# Varying a nanobody against a DUF503 domain-containing protein

The nanobody covered a surface of its target, a DUF503 domain-containing protein, where a glutamate-rich strand lay beside a helix. Its CDR1 loop paired with the backbone of that strand, CDR2 reached from the strand to the helix, and CDR3 extended over neighbouring strands. All structures and binding effects described here were computed, not measured.

Target sequence: MNVGVCKLTLRLPENQNLKGKRRVVKSLCERIRIKFNVAIAEVGNNDKWQVATLGITCVSNSNRQVEQALDQVISYIEVSRMDVEMVECEVEAISGF

Starting nanobody: QGQLVESGGGLVQPGGSLRLSCADAGDRFIFHAKAWYRQAPGKERELVARIGIVGKTKYADFVKGRFTISRDNAKSTLYLQMNSLKPEDTAMYYCARETYSSSGDELLYWGQGTRVTVSA

Folding the sequences together gives this model.
Amino acid sequence: MNVGVCKLTLRLPENQNLKGKRRVVKSLCERIRIKFNVAIAEVGNNDKWQVATLGITCVSNSNRQVEQALDQVISYIEVSRMDVEMVECEVEAISGF
Amino acid sequence: QGQLVESGGGLVQPGGSLRLSCADAGDRFIFHAKAWYRQAPGKERELVARIGIVGKTKYADFVKGRFTISRDNAKSTLYLQMNSLKPEDTAMYYCARETYSSSGDELLYWGQGTRVTVSA
Repeated sequence: MNVGVCKLTLRLPENQNLKGKRRVVKSLCERIRIKFNVAIAEVGNNDKWQVATLGITCVSNSNRQVEQALDQVISYIEVSRMDVEMVECEVEAISGF
Repeated sequence: QGQLVESGGGLVQPGGSLRLSCADAGDRFIFHAKAWYRQAPGKERELVARIGIVGKTKYADFVKGRFTISRDNAKSTLYLQMNSLKPEDTAMYYCARETYSSSGDELLYWGQGTRVTVSA
């Protein structure tokens, strides 16, 4: 069993309050869950107006498949959203379960 | 904690071109967005261009299509191609790596810079 893990740091440069940040993050997470077979949640910087840390996970019988799935999600986020900037992304595939 | 080293600056006439390079010795180059900043004497440092992890670019309004940011992940090198240079582009140019601390504080890492002088 192979587990893919991604920690993603997003900047929201035009956002002006916490409620607005949470709305953007919620909308993004819901869209990702619909389009991709992954789990996603905000996992850090929850009280910051212009930064969010997201955790993304997936499972497969292949490290290649988990890495490809995470790469697709990362590319979708960077290309499709004008209101967020991806600042940092850490990806790891974990095997041996 | 890699060190950023800018190069490629120099003296050039208006309308000329320069290509800036930035070597980022950090072991996580591919995991970060990168940027070029500039600072003229007596002015605040300002964003010139930014390139995302998968290559999406953003430019300051004053660039107006004259500059192109790119990255070579295999060589851990960031580039800025500067065309149609104007005297107003005279500044120290810095490459930057952007990140955030676990407490949400922005951390901006840059090198010593490379000087660009555009004069008639």

Residues are numbered sequentially along each chain, rather than by an antibody scheme. Each step made one substitution in the reference, meaning the best design up to that point, beginning with the starting nanobody.

## 1. Ala33Ser

Bearing Ala33Ser in CDR1, the binder was predicted to bind less strongly. Ala33 had rested against target Val87, their backbones joined by a hydrogen bond. The serine variant could not be placed reliably, so its contacts were unknown, but a hydroxyl may have been a poor match for the nonpolar valine. Alanine stayed.

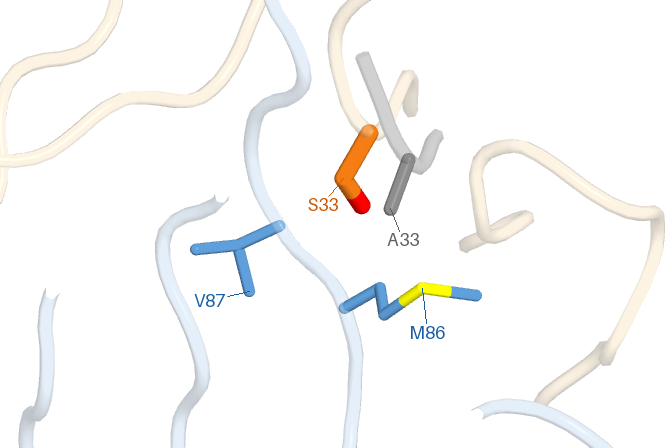
Ala33Ser beside target Met86 and Val87, with the old side chain in gray, the new one in orange and target residues in blue. Dashes in these pictures mark polar contacts in a single prediction; the discussion ignores those that don't recur across predictions.

## 2. Arg28Ile

Relative to the reference, predicted binding deteriorated with Arg28Ile. This CDR1 arginine had formed a salt bridge with Glu90 on the target strand. No trustworthy structure emerged for the variant, but uncharged isoleucine cannot form such a pair, which plausibly explained the loss. Arginine was kept.

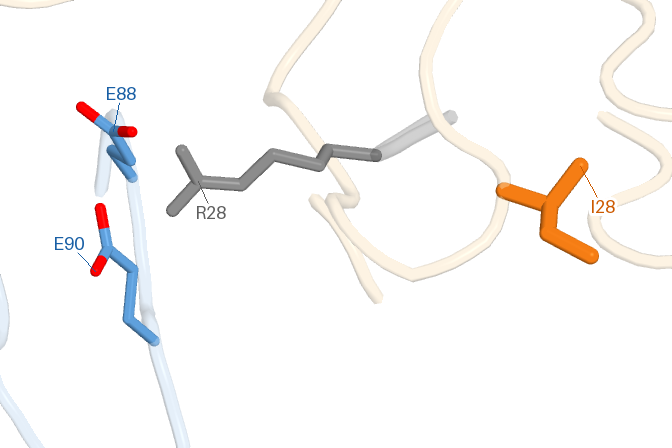
Arg28Ile near target Glu88 and Glu90, with the variant overlaid on the earlier design's pose.

## 3. Lys56Arg

The prediction flagged Lys56Arg, in CDR2, as a possible affinity loss. Lys56 had lain against target Glu78, hydrogen bonding to it through the binder's backbone, and had also bonded to the backbone of target Arg81. The variant's binding geometry was uncertain. Arginine preserved the charge, but its broad, flat tip perhaps fitted less well, and lysine remained.

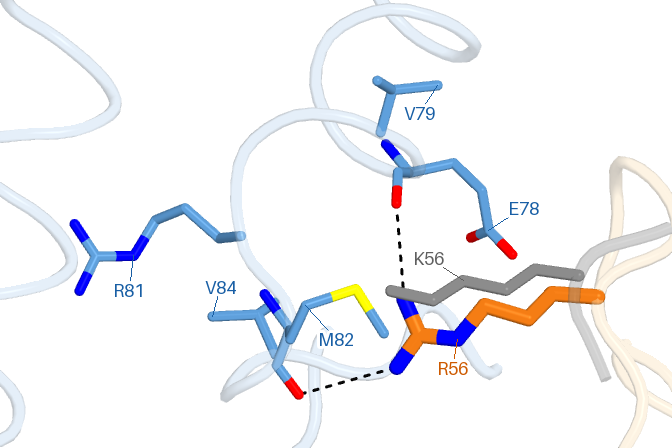
Lys56Arg with target Glu78, Arg81 and Met82.

## 4. Val54Thr

According to the model, Val54Thr probably lowered affinity. In CDR2, Val54 had touched Glu78 of the target helix and offered it a backbone hydrogen bond. The threonine variant gave no dependable contacts to compare. Threonine has nearly the shape of valine, with a hydroxyl replacing a methyl, so added polarity was the likely cost. The reference was unchanged.

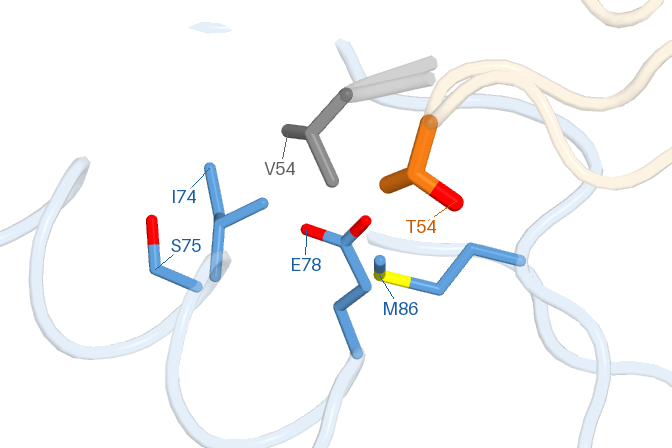
Val54Thr among target Ile74, Ser75, Glu78 and Met86.

## 5. Ala33Trp

With Ala33Trp, computed binding came out weaker than for the reference. Whereas alanine had sat against target Val87, the tryptophan variant had no well-defined placement. Its large ring may have crowded the paired backbones. Together with the serine result, this suggested a site suited to a small, nonpolar side chain, and alanine was retained.

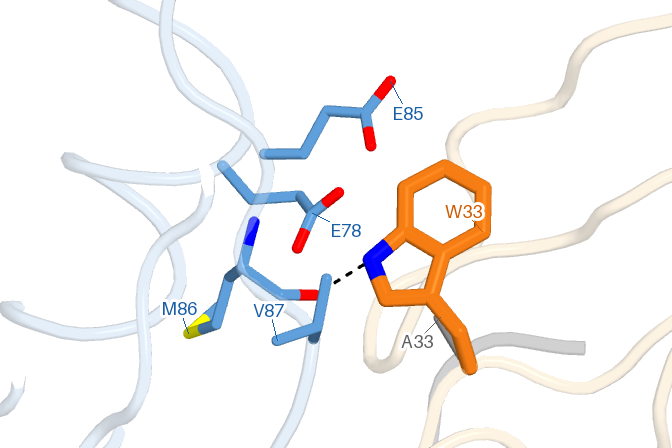
Ala33Trp with target Glu78, Glu85, Met86 and Val87.

## 6. Phe31Arg

For the Phe31Arg variant, the modelled interface bound better. Phe31 in CDR1 had packed against target Cys89 and shared a backbone hydrogen bond with it. Arginine gave up the packing, kept the bond and added a salt bridge to Asp71 on the target helix. Its long, positive side chain apparently gained more from reaching that acid than the ring had from packing. This variant became the reference.

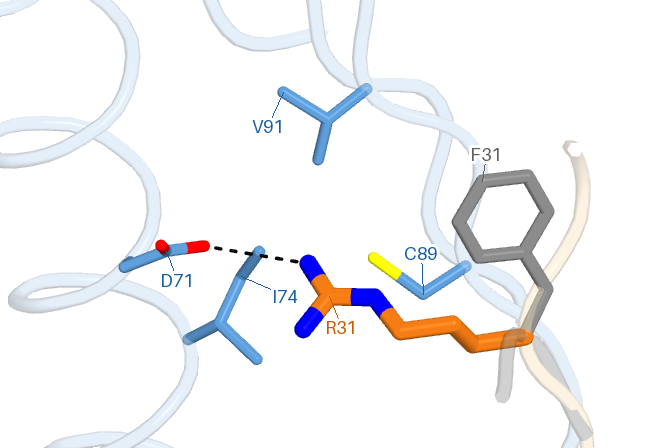
Phe31Arg with target Asp71, Ile74, Cys89 and Val91.

## 7. Val54Thr

Bearing Val54Thr, now alongside Arg31, the binder was predicted to bind far less strongly. In this reference, valine contacted target Ser75 as well as Glu78, while the variant again could not be positioned with confidence. Threonine had now fared worse in both backgrounds, strengthening the inference that a hydroxyl was unwelcome here. Valine stayed.

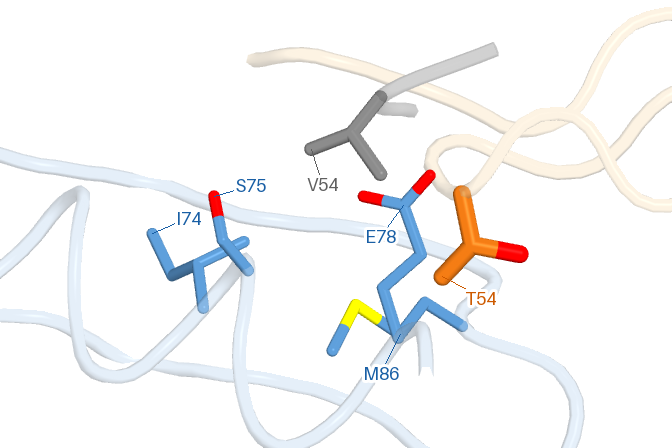
Val54Thr beside target Ile74, Ser75, Glu78 and Met86.

## 8. Arg31Leu

Compared with the reference, computed binding deteriorated with Arg31Leu. Leucine preserved the backbone hydrogen bond with target Cys89 but lost the salt bridge to Asp71. Because phenylalanine, leucine and arginine all made the backbone bond, the charge pair was the likeliest source of arginine's advantage. Arg31 was carried forward.

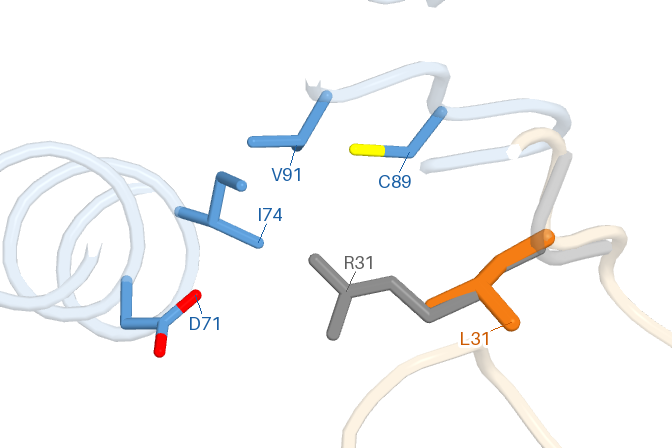
Arg31Leu with target Asp71, Ile74, Cys89 and Val91.

## 9. Glu106Met

Glu106Met, in CDR3, registered as possibly neutral for predicted affinity. The glutamate had formed a salt bridge with target Arg11, and methionine lay against that residue instead. Arginine offers a packing surface as well as a charge, so one kind of contact may have compensated for the other. The reference kept Glu106.

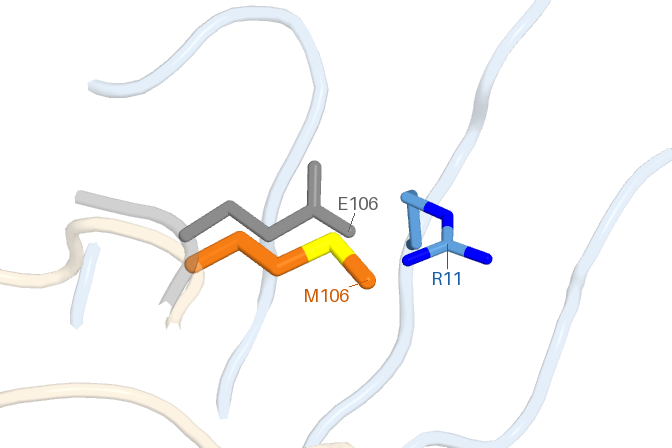
Glu106Met next to target Arg11.

## 10. Ser102Met

Per the model, Ser102Met probably did not alter affinity. This CDR3 serine had only grazed Asn45 in a target loop, and methionine found no consistent partner. With little to lose and nothing gained, the position seemed peripheral to the interface. The substitution was not adopted.

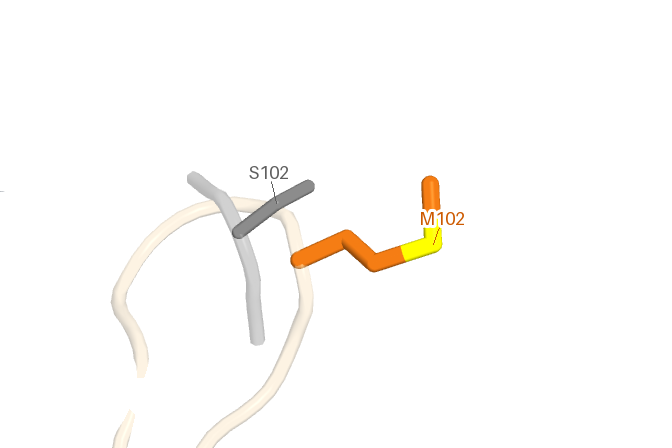
Ser102Met, with no target residue near enough to be drawn.

## 11. Tyr100Val

With Tyr100Val, predicted binding came out stronger than for the reference. The CDR3 tyrosine had spread across target Thr9, Arg11, Val51 and Val87, whereas valine touched only Thr9. Elsewhere in the loop, however, binder Asp105 gained a salt bridge with target Lys48, and binder Glu106 gained packing against target Val51.

The smaller side chain may have let the rest of CDR3 settle more favorably, a reminder to look beyond the substituted residue. Val100 joined Arg31 in the reference.

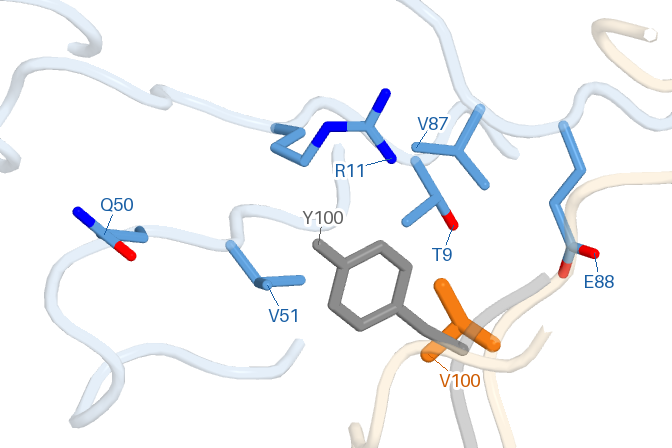
Tyr100Val with target Thr9, Arg11, Val51 and Val87.

## 12. His32Asn

For the His32Asn variant, the modelled interface bound about as well as before. In CDR1, histidine's packing against target Glu88 gave way to a hydrogen bond from asparagine. Binder Phe29 also gained a backbone bond with target Val91, while binder Arg31 and Val54 picked up contacts with target Val91 and Ile74, respectively. The contacts did not explain why these additions brought no benefit. His32 remained.

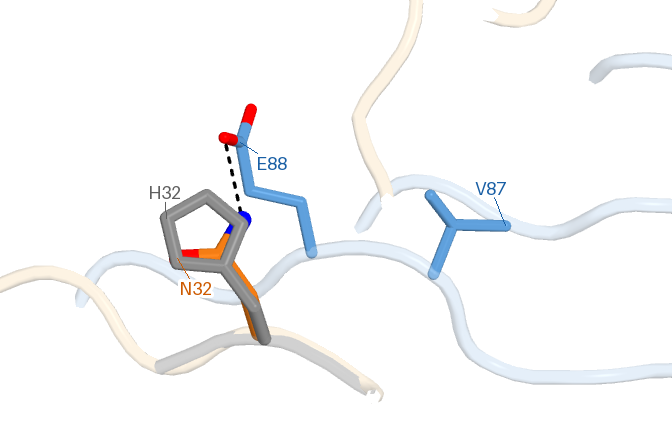
His32Asn beside target Val87 and Glu88.

## 13. Phe29Tyr

Bearing Phe29Tyr, the binder was expected to bind with essentially unchanged strength. Phe29 in CDR1 had merely brushed target Cys89 and Glu90, and tyrosine formed a backbone-to-backbone hydrogen bond with target Val91. That bond did not involve the new hydroxyl and had also appeared in the previous step without benefit, so it seemed to be worth little. Phenylalanine was kept.

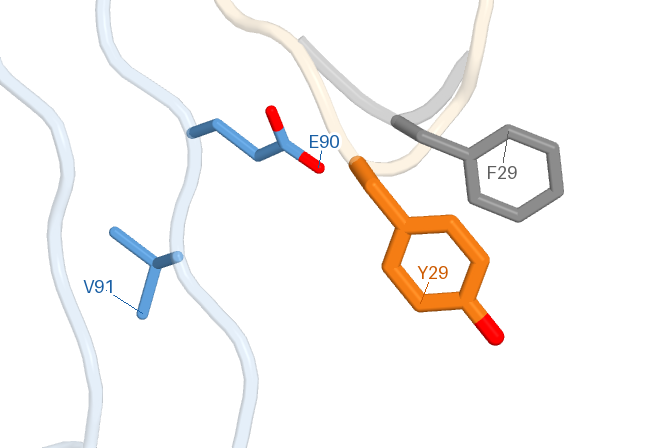
Phe29Tyr near target Glu90 and Val91.

## 14. Val54Ile

Against the reference, predicted binding declined with Val54Ile. Isoleucine reproduced valine's own contacts with target Ser75 and Glu78, and binder Val100 gained a contact with target Val51. However, the backbones of binder Ile53, Gly55 and Lys56 all lost their hydrogen bonds to Glu78.

The extra carbon probably nudged the CDR2 turn out of its fit around that carboxylate. Valine stayed, having outranked both a more polar and a larger relative.

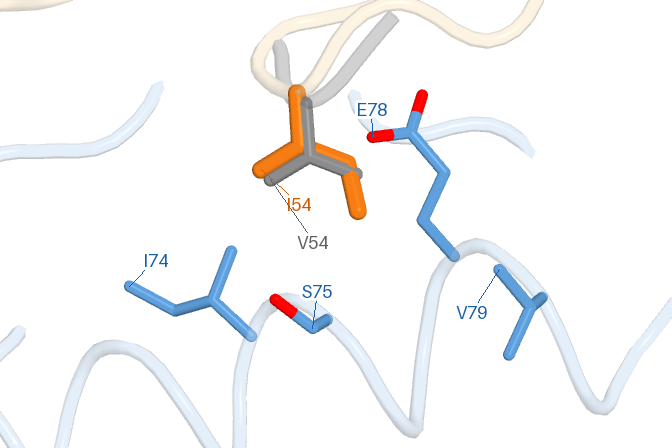
Val54Ile with target Ile74, Ser75, Glu78 and Val79.

## 15. Glu106Tyr

The prediction marked Glu106Tyr as a possible affinity gain. Glutamate had contacted target Arg11 and Val51, forming a salt bridge with the former, while tyrosine packed against Arg11 and Val87. Binder Arg50 no longer sat close to the like-charged Arg11 and gained a salt bridge with target Glu85, although binder Glu98 lost its bridge to Arg11.

Methionine had been neutral here in an earlier background, so removing the charge alone seemed an insufficient explanation. The ring's broad surface, the rearranged charge pairs, or both may have helped. Tyr106 entered the reference.

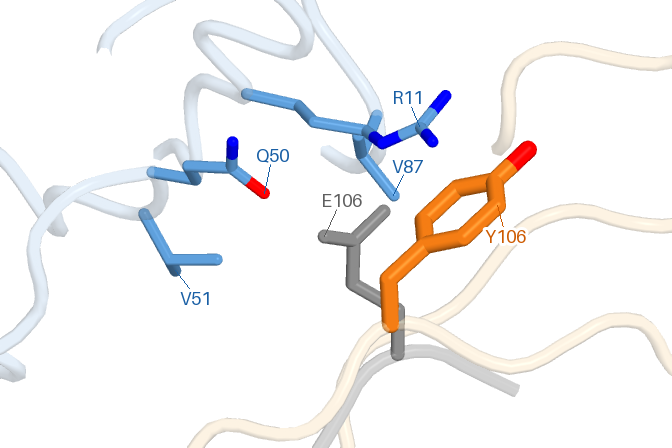
Glu106Tyr with target Arg11, Gln50, Val51 and Val87.

## 16. Arg50Gln

In the model, Arg50Gln probably reduced affinity. Arg50 in CDR2 had packed and formed a salt bridge with target Glu85, and had hydrogen bonded to the backbone of target Met86. The shorter, neutral glutamine held no lasting contact with the target. A new backbone hydrogen bond from binder Val100 to target Glu88 apparently fell short of compensating, and arginine was retained.

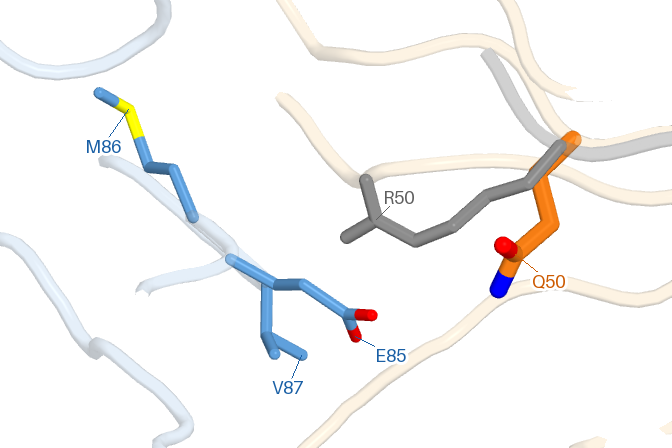
Arg50Gln beside target Glu85, Met86 and Val87.

## 17. Glu98Gly

With Glu98Gly, computed binding came out far weaker than for the reference. This CDR3 glutamate had sat near target Glu85, a seemingly unfavorable meeting of like charges. Yet glycine only skimmed target Val87 and Glu88, binder Ala33 lost its packing against Val87, and binder Lys58 lost its salt bridge with Glu85.

Glu98 may have supported neighbouring binder residues, or flexible glycine may have loosened the base of the loop. This substitution could not distinguish the two, and glutamate stayed.

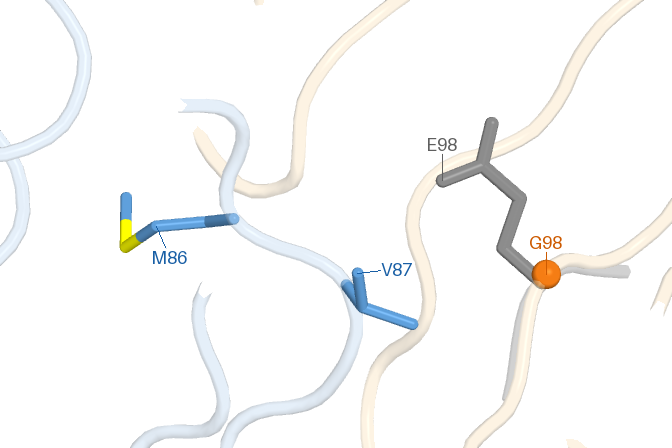
Glu98Gly near target Met86 and Val87.

## The resulting design and the target's preferences

The best design overall was the reference from step 15, carrying Phe31Arg, Tyr100Val and Glu106Tyr. Its predicted binding was far better than that of the starting nanobody, and its interface was modelled with confidence.

Final nanobody: QGQLVESGGGLVQPGGSLRLSCADAGDRFIRHAKAWYRQAPGKERELVARIGIVGKTKYADFVKGRFTISRDNAKSTLYLQMNSLKPEDTAMYYCARETVSSSGDYLLYWGQGTRVTVSA

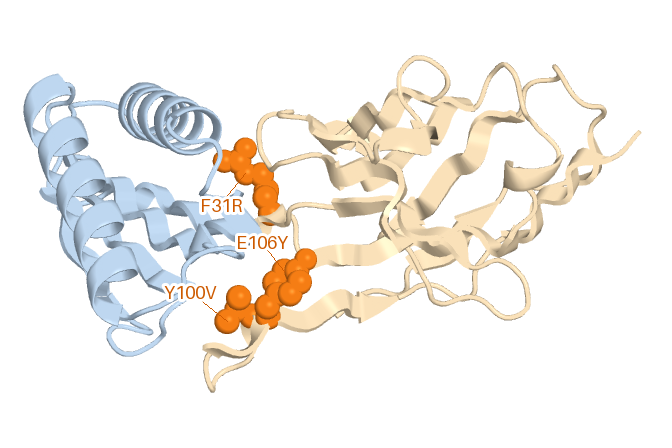
The whole final complex, with the target in pale blue, the binder in pale orange and the side chains that differ from the start as orange spheres.

Along the target's acidic strand, the predictions favored backbone pairing from binder positions 31 and 33 to target Cys89 and Val87, with a small, nonpolar alanine at 33. They also favored long, positive side chains facing the surrounding acids: binder Arg28 at target Glu90, Arg31 at Asp71, and Arg50 at Glu85. Binder Lys58 paired with Glu85 too, but was never varied.

At the helix, they favored a CDR2 turn whose backbone, from positions 53 to 56, held target Glu78, with valine at 54 and lysine at 56. In CDR3, they preferred a compact valine at 100 against target Thr9 and Val51, and an aromatic tyrosine at 106 against target Arg11 and Val87. Binder positions 29, 32 and 102 tolerated the one alternative tried at each.

The predictions argued against replacing the binder's arginines at 28, 31 and 50 with neutral residues, adding polarity or bulk at 33 or 54, exchanging Lys56 for arginine, and placing glycine at 98. Around target Glu78 in particular, even conservative substitutions were predicted to weaken binding.